User: The target is a WYL domain-containing protein from Rhizobium. Its site consists mostly of strands, with nearby loops and a little helix, and mixes hydrophobic side chains with polar and charged ones. The binder is a nanobody.

Target sequence: MMLGLSLSLTNTALLNHGVHRPAPPVLITQAIQNRCRITCKINGKASVLEPYALYKALDETFLNAVVVYSEKKSLRKFQITKFAVAALSEMVVTNDNFFANWAFDVSSINPEKIIAAIELVAYS

Starting nanobody: QVQLQESGGGLVQAGDSLRLSCAASGRTSSTYTMGWFRQAPGKEREFVAGIFRSSGITHYADFVKGRFTISRDNVKNTVYLQMNSLKPEDTAVYYCAALDAAVLATNEDFYDYWGQGTQVTVSS

Computed backbone of the complex, before any changes:
């Protein structure tokens, strides 16, 4: 077996098959850190989210996010929706950036359970 | 299919308390989220409170301001809305709603199942 060719084929296979899609918490963490919108399905409905906080509660993983896709309600209010991550399917992190809303408040989440959250000030 | 039946509505005076109940029947094992909406005459139906059945995580509308508490009894497949310090502006038909996904959305369009509603009237 040619070592160089084997490494090349292995790398291609990892990119196509062996590089498993990152688990949803990893994808969401990247989106939060880069302030990228996420597309997904929620109960079969195509949705676009702006992710704000990913955290654990009772051995489950939850996401607090703003739903950008809506029936174009007349009000563009900052409204957090809470999701069990398991309820989100077909997740794709997009290149569409968002600006974090200044009204975001993470204080209701136990800081020991936070996996990732939007940071509005230079404290990190 | 899931059927929802509200009870506990009535006529009370300002400052009084009421507890609403919503009993779920049918294929209740798939209803991950239950919540309450309300509709006053001439107004759009609005979110009041919601709870994840498995984790007990809750979400409240801003107007609640600590006056209402949602809770659940998973053995009875029932959720409750304890309403304290009632005001005349709380007068509305209160609807129980349920969703087959773990999403605490304030948008009623996400909710698949609805009860018939129970009238709450708060006199001054």
């Amino acid at each position: 077996m040619m070592l160089g060719l084997s490494l090349s084929l292995t790398n291609t296979a990892l990119l196509n098959h062996g590089v498993h899609r990152p688990a949803p918490p990893v994808l969401i963490t990247q989106a939060i850190q880069n302030r990228c919108r996420i597309t997904c399905k929620i109960n079969g409905k195509a949705s676009v989210l702006e992710p704000y906080a990913l955290y654990k509660a009772l051995d489950e993983t939850f996401l607090n996010a703003v739903v950008v896709y809506s029936e174009k309600k007349s009000l563009r209010k900052f409204q957090i929706t809470k999701f069990a991550v398991a309820a989100l399917s077909e997740m794709v992190v997009t290149n569409d950036n968002f600006f974090a809303n200044w009204a975001f408040d993470v204080s209701s989440i136990n800081p020991e359970k936070i996996i990732a959250a939007i940071e509005l000030v230079a404290y990190s | 299919q899931v059927q929802l039946q509200e009870s506990g509505g009535g006529l009370v005076q300002a400052g009084d308390s009421l507890r609403l109940s919503c009993a779920a029947s049918g294929r209740t094992s798939s209803t991950y989220t239950m919540g309450w909406f309300r509709q006053a005459p001439g107004k759009e139906r609005e979110f009041v409170a919601g709870i994840f059945r498995s984790s007990g995580i809750t979400h409240y509308a801003d107007f609640v301001k600590g006056r209402f508490t949602i809770s659940r009894d998973n053995v009875k497949n029932t959720v409750y809305l304890q309403m304290n310090s009632l005001k005349p502006e709380d007068t509305a038909v209160y609807y129980c709603a349920a969703l087959d996904a773990a999403v605490l959305a304030t948008n009623e369009d996400f909710y698949d199942y609805w009860g018939q509603g129970t009238q709450v009237t708060v006199s001054s």

How do they meet?

Advisor: Every structure and outcome here is computed, and none is measured. Numbering is sequential along each chain, without an antibody scheme.

In the binder's CDR2, Phe52 and Ile57 rest against target Phe62. In CDR3, Ala102 and Leu104 form backbone hydrogen bonds with target Ala84 and Lys82, while Val103 meets target Phe83 and Phe110 meets target Ile42. Each step swaps residues in the parent, the best binder so far.

User: Is binding gained or reduced with p.Phe52Tyr, p.Asn107Gln and p.Phe110Leu?

Advisor: Greatly reduced, by prediction, so the parent stays. Binder Phe52 lies against target Phe62, Lys82 and Phe83, Phe110 meets target Ile42, and Asn107 grazes target Lys73. The variant cannot be placed reliably. Altering both aromatic contacts may be costly, but no single swap can be blamed.

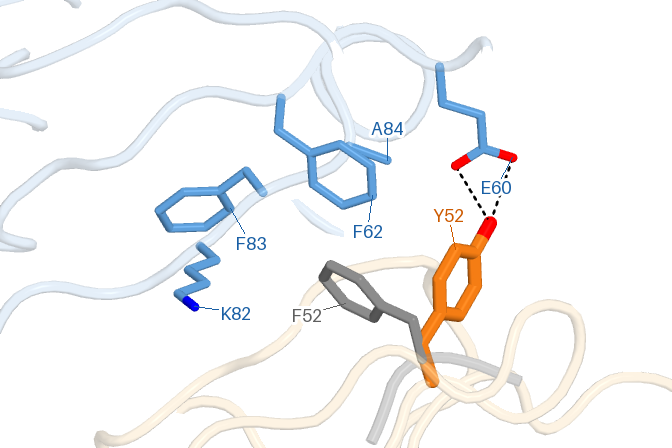
The p.Phe52Tyr swap near target Phe62, Lys82 and Phe83, with the old side chain gray, the new one orange and target residues blue. Each close-up shows one of several predicted models, with close polar atoms joined by dashes; some don't hold up in repeat predictions, and the text doesn't count them.

User: Can you tell me whether p.Ala102Arg with p.Leu104Ile damages the interface?

Advisor: No, the pair is predicted to benefit binding and is carried forward. Binder Arg102 keeps the backbone bond to target Ala84, settles against that residue and adds a salt bridge to target Glu60. Ile104 holds target Lys82 as leucine does. Elsewhere, binder Ile57, His59 and Thr106 gain contacts with target Leu58, Ile80 and Gln79, respectively. The charge pairing is a plausible cause, though the swaps are not separated.

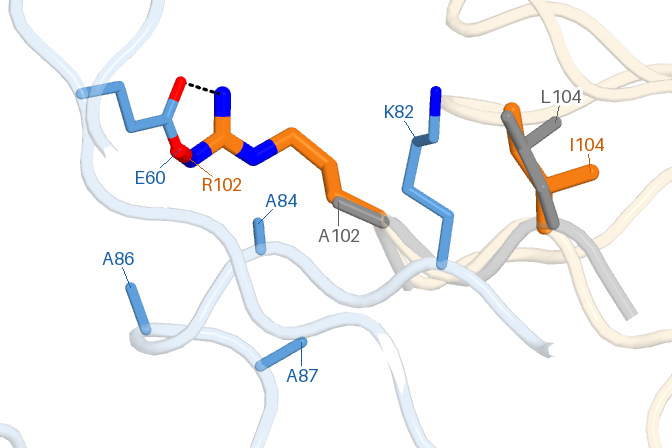
The p.Ala102Arg and p.Leu104Ile swaps near target Glu60, Lys82 and Ala84.

User: Does the variant with p.Asp100Ser and p.Ala105Gly show enhanced affinity over the parent?

Advisor: No, predicted affinity is diminished, and the parent stands. Ser100 turns a faint contact with target Asn43 into a hydrogen bond, and Gly105, like alanine, only brushes target Thr81. However, binder Ile104 loses its packing against target Lys82, and Thr106 trades a hydrogen bond to target Thr81 for one to Gln79. That rearrangement may outweigh the gain.

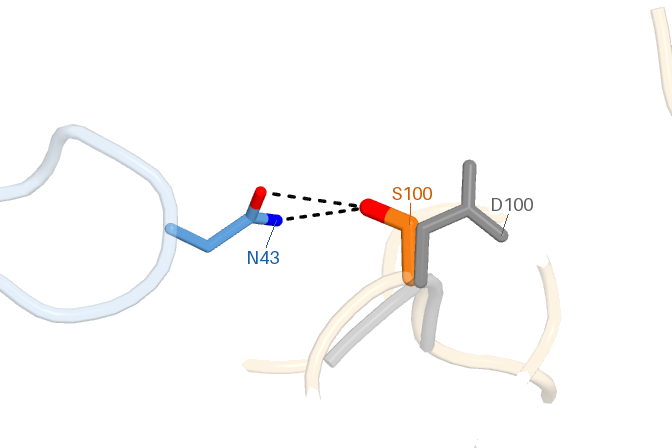
The p.Asp100Ser swap beside target Asn43.

User: Is binding impaired by p.Thr31Ile and p.Asn107Thr?

Advisor: Yes, modelled binding is impaired, so this variant is set aside. Binder position 31, in CDR1, has no lasting target contact with either side chain, and position 107 skims target Leu75 before and after. The contacts don't explain the decline.

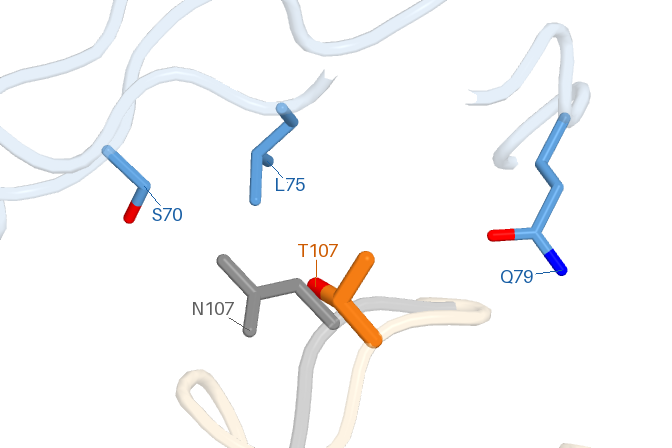
The p.Asn107Thr swap near target Ser70, Leu75 and Gln79.

User: In what direction, if any, would p.Ala101Leu and p.Val103Tyr move binding?

Advisor: Sharply downward in the prediction, and neither is kept. In the parent, Ala101 sits against target Asn43 and Val103 against target Ile42 and Phe83. The variant has no dependable placement. Both swaps add bulk, so crowding is a reasonable guess.

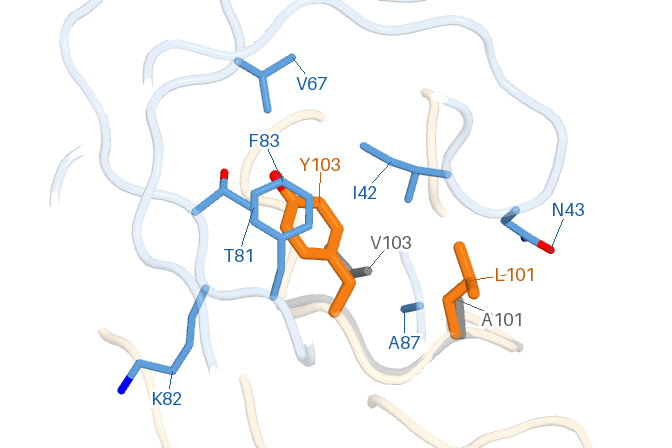
The p.Val103Tyr and p.Ala101Leu swaps, laid onto the parent's pose, near target Ile42, Asn43 and Phe83.

User: Is binding gained or reduced with p.Leu99Tyr and p.Thr106Val?

Advisor: Predicted binding is much reduced, leaving the parent in place. Tyr99 keeps the contact with target Asn43 and also reaches Ile42, but binder Ala101 loses its own contact with that asparagine. Val106 still meets target Gln79 but lacks threonine's backbone and side-chain hydrogen bonds to target Thr81. Valine has threonine's shape without its hydroxyl; either that change or tyrosine's bulk could be responsible.

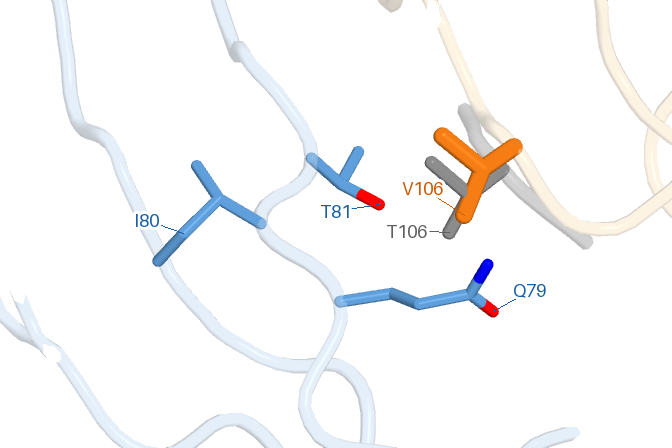
The p.Thr106Val swap beside target Gln79, Ile80 and Thr81.

User: Would p.Thr106His with p.Phe110Ser damage the interface?

Advisor: Yes, binding is expected to suffer badly, and both are dropped. The parent's Thr106 bonds to target Thr81, while Phe110 covers target Ile42, Val67 and Ser70. No trustworthy arrangement emerges for the variant. A small polar serine probably cannot cover that largely hydrophobic patch, though the histidine may contribute too.

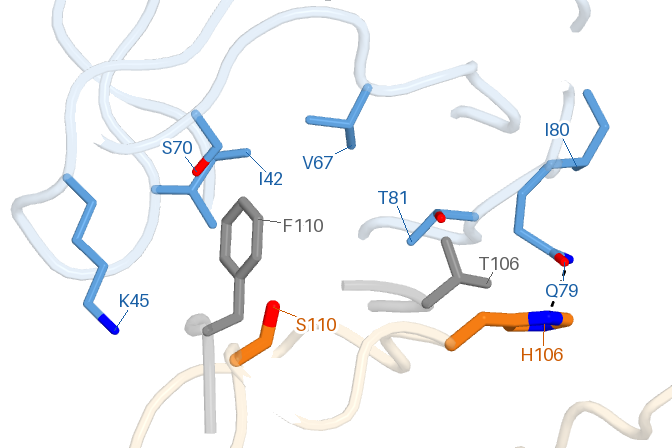
The p.Thr106His and p.Phe110Ser swaps near target Ile42, Val67, Gln79 and Thr81.

User: Do p.Thr106Ser, p.Phe110Leu and p.Asp112Asn enhance affinity over the parent?

Advisor: No, computed affinity is greatly diminished, so none is retained. These swaps look conservative, yet they alter the binder's contacts with target Thr81, the Ile42 patch and Asn43 together, and the variant's position becomes uncertain. Every step replacing Phe110 so far fares poorly, which suggests that its ring matters.

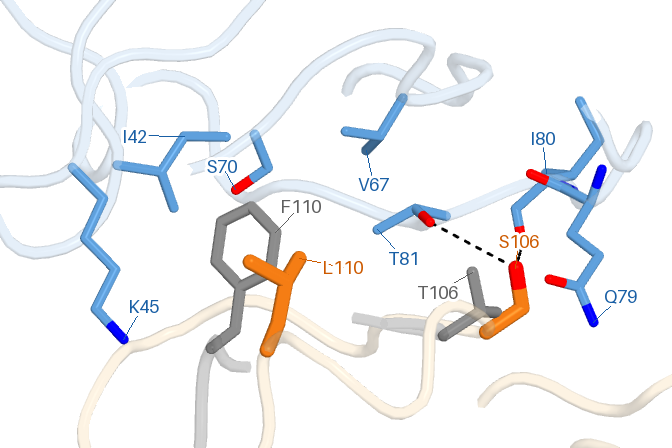
The p.Thr106Ser and p.Phe110Leu swaps near target Ile42, Val67 and Thr81.

User: Is binding impaired by p.Ala105Gly, p.Thr106Pro and p.Asn107Thr?

Advisor: Not at all; predicted binding is enhanced, and this becomes the parent. Pro106 stays against target Gln79 while giving up the hydrogen bonds to Thr81, so those appear dispensable. Positions 105 and 107 still touch the target only lightly. Binder Phe110 gains a backbone hydrogen bond to target Asn43, although Ile104 loses its packing against target Lys82. Flexible glycine beside rigid proline may favor a suitable loop shape, but the credit belongs to the combination.

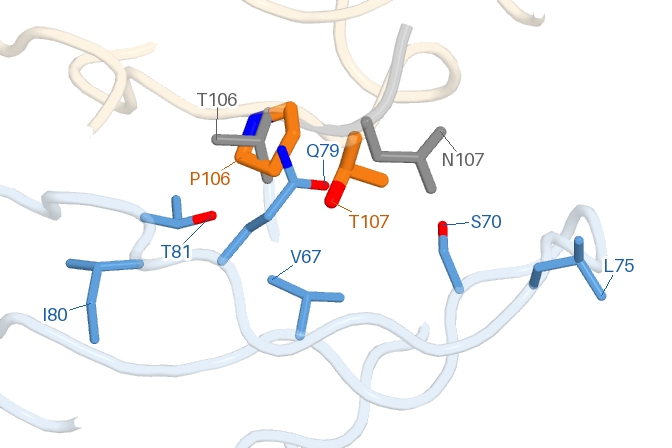
The p.Thr106Pro and p.Asn107Thr swaps near target Val67, Ser70, Gln79 and Thr81.

User: Which way, if any, would p.Asp100Ser and p.Phe110Ser move binding?

Advisor: Far downward, as modelled; the parent stays. Binder Asp100 merely grazes target Asn43, whereas Phe110 lies across target Ile42, Lys45 and Val67. The variant finds no reliable fit, and losing the ring is the likelier cause.

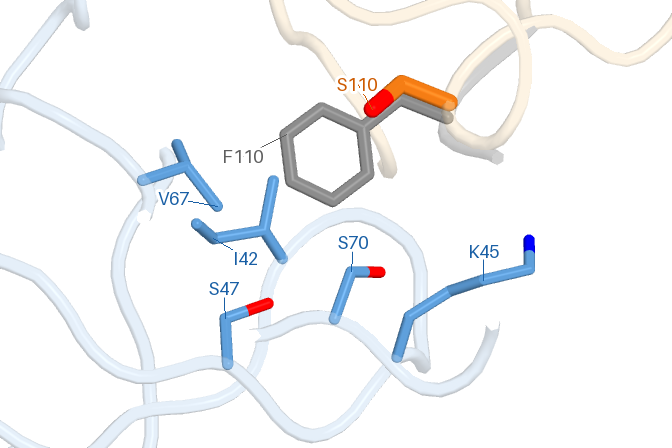
The p.Phe110Ser swap, laid onto the parent's pose, near target Ile42, Lys45 and Val67.

User: Is binding gained or reduced with p.Ile104Leu, p.Asp109Trp and p.Asp112Thr?

Advisor: Heavily reduced, by prediction, and all are discarded. Leu104 preserves the backbone bond to target Lys82. Trp109 leans on target Ser70 and Lys73 but loses aspartate's hydrogen bonds to target Lys45, Ser70 and Lys72. Thr112 gives up both the hydrogen bond to target Asn43 and a salt bridge to Lys45. Binder Val103 and Phe110 also lose contacts. Dismantling this polar network plausibly costs more than tryptophan returns.

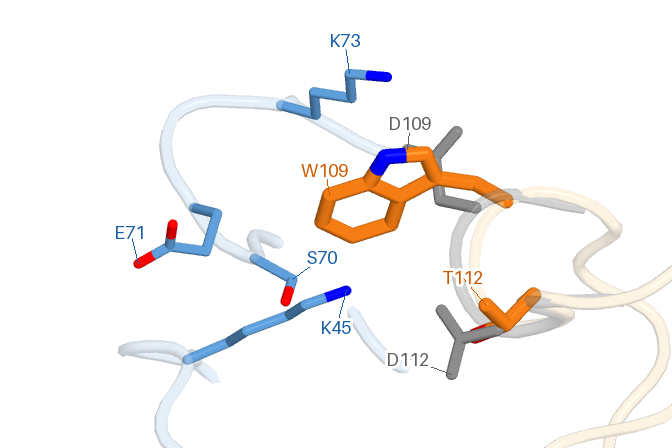
The p.Asp109Trp and p.Asp112Thr swaps near target Lys45, Ser70 and Lys73, with the parent laid onto the new pose.

User: Can you say whether p.Thr31Ile with p.Asp100Ser damages the interface?

Advisor: No, binding is predicted to benefit, and both join the parent. Binder position 31 still lacks a stable contact, position 100 still brushes target Asn43, and Asp112 loses its salt bridge to target Lys45. These contacts don't account for the gain. Both swaps appear in earlier losing steps, so a combination's result need not apply to each member.

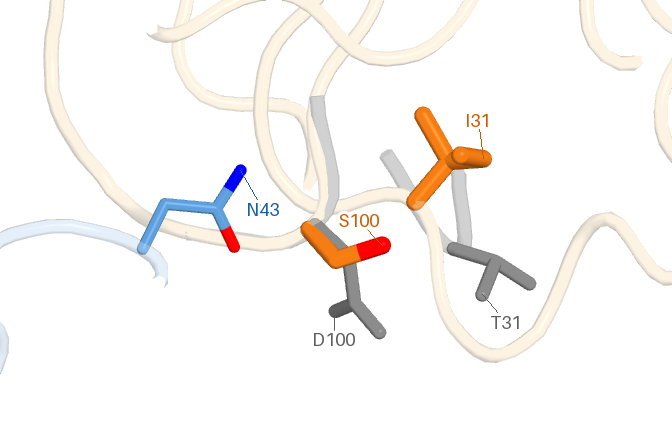
The p.Asp100Ser and p.Thr31Ile swaps, shown with target Asn43.

User: Does the variant with p.Ser55Tyr, p.Arg102Ile and p.Thr107Tyr show enhanced affinity?

Advisor: No, predicted affinity is severely diminished, and the parent remains. Replacing residues that hardly reach the target, Tyr55 hydrogen-bonds to target Glu60 and Tyr107 rests on target Leu75. Ile102 keeps the backbone bond to target Ala84 and meets Phe62, but cannot form the Glu60 salt bridge. Binder Val103 also leaves target Ile42. These losses may outweigh the additions, which include a salt bridge from binder Asp109 to target Lys73.

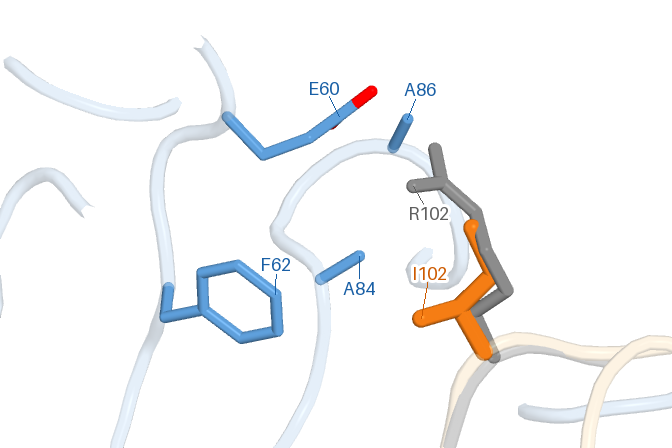
The p.Arg102Ile swap near target Glu60, Phe62 and Ala84.

User: Is binding impaired by p.Pro106His and p.Thr107Val?

Advisor: No, modelled binding is roughly preserved, though the parent is not replaced. His106 meets target Gln79 as proline does, and Val107 firms up faint contacts with target Val67 and Leu75. Valine suits those hydrophobic neighbors, yet the pair brings no clear advantage.

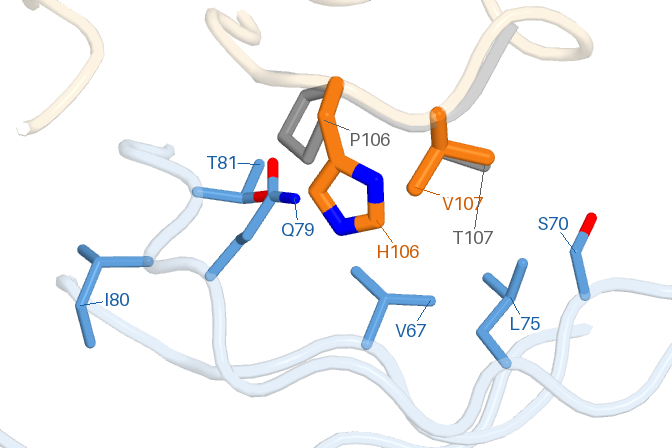
The p.Thr107Val and p.Pro106His swaps near target Val67, Leu75 and Gln79.

User: In what direction would p.Phe52Tyr and p.Val103Phe move binding, if at all?

Advisor: Steeply downward in the prediction, so both are rejected. Tyr52 stays on target Phe62 and adds hydrogen bonds to the backbone of target Lys82 and Ala84. Phe103 keeps target Ile42 and Phe83 and adds Thr81. The added contacts leave the decline unexplained, although larger side chains might strain the neighboring backbone pairing.

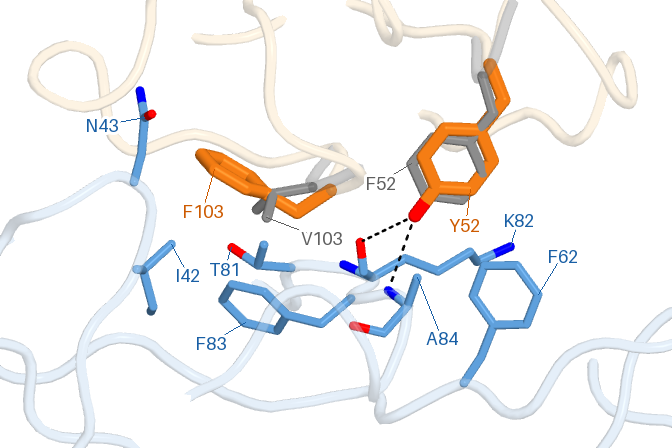
The p.Val103Phe and p.Phe52Tyr swaps near target Ile42, Phe62, Lys82 and Phe83.

User: Is binding gained or reduced with p.Gly105Phe and p.Asp109Leu?

Advisor: Neither; predicted binding is about unchanged, and the parent is kept. Where the old residues make only glancing contact, Phe105 presses on target Ile42 and Thr81, and Leu109 on target Lys73. Binder Phe52 and Pro106 gain contacts too. However, binder Val103 and Phe110 both lose target Ile42, and Phe110 loses its bond to target Asn43. The gains and losses seem to cancel.

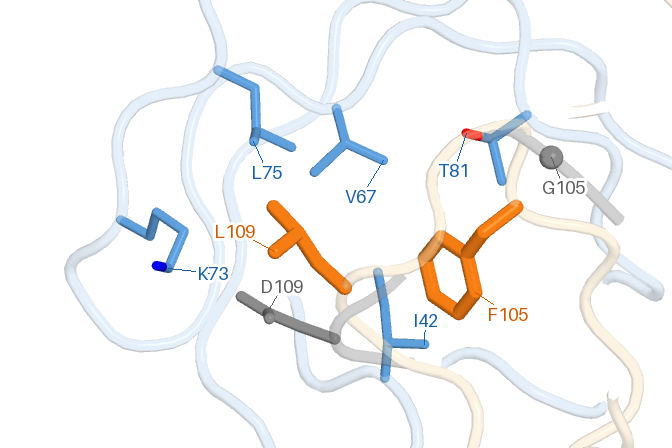
The p.Asp109Leu and p.Gly105Phe swaps near target Ile42, Lys73 and Thr81, with the parent laid onto the new pose.

User: Which design comes out best overall?

Advisor: The one carrying p.Thr31Ile, p.Asp100Ser, p.Ala102Arg, p.Leu104Ile, p.Ala105Gly, p.Thr106Pro and p.Asn107Thr. It is predicted to bind far better than the start, with a confidently modelled interface.

Final nanobody: QVQLQESGGGLVQAGDSLRLSCAASGRTSSIYTMGWFRQAPGKEREFVAGIFRSSGITHYADFVKGRFTISRDNVKNTVYLQMNSLKPEDTAVYYCAALSARVIGPTEDFYDYWGQGTQVTVSS

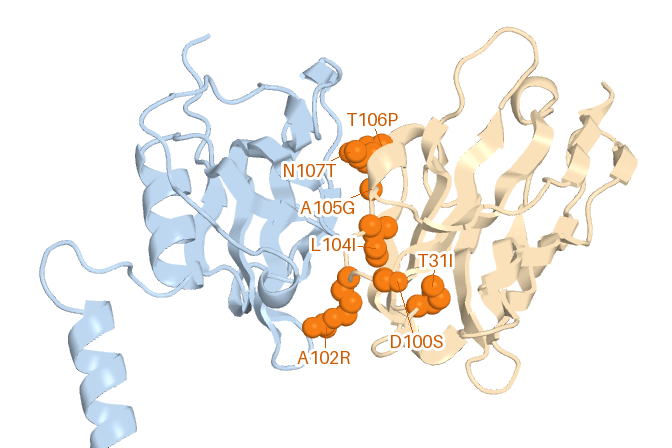
The whole final complex, with the target pale blue, the binder pale orange and side chains that differ from the start as orange spheres.

User: What does this target want from a binder?

Advisor: The predictions favor a CDR3 whose backbone at positions 102 and 104 pairs with target Ala84 and Lys82. Around that pairing, they favor arginine at 102 for target Glu60, compact valine at 103 for target Ile42 and Phe83, and phenylalanine at 110 for target Ile42, Lys45 and Val67. Small Ala101 and polar Asp112 attend to target Asn43. In CDR2, hydrophobic Phe52 and Ile57 cover target Phe62, while Thr58 and His59 hydrogen-bond to target Lys82 and Ile80.

Binder positions 105 to 107 allow more variety, with glycine, proline and threonine favored together. The predictions disfavor combinations that replace Phe110, enlarge Phe52 or Val103, or remove the charge of Arg102 or Asp112, even when new contacts appear. Since every step combines swaps, these single-position preferences remain inferences.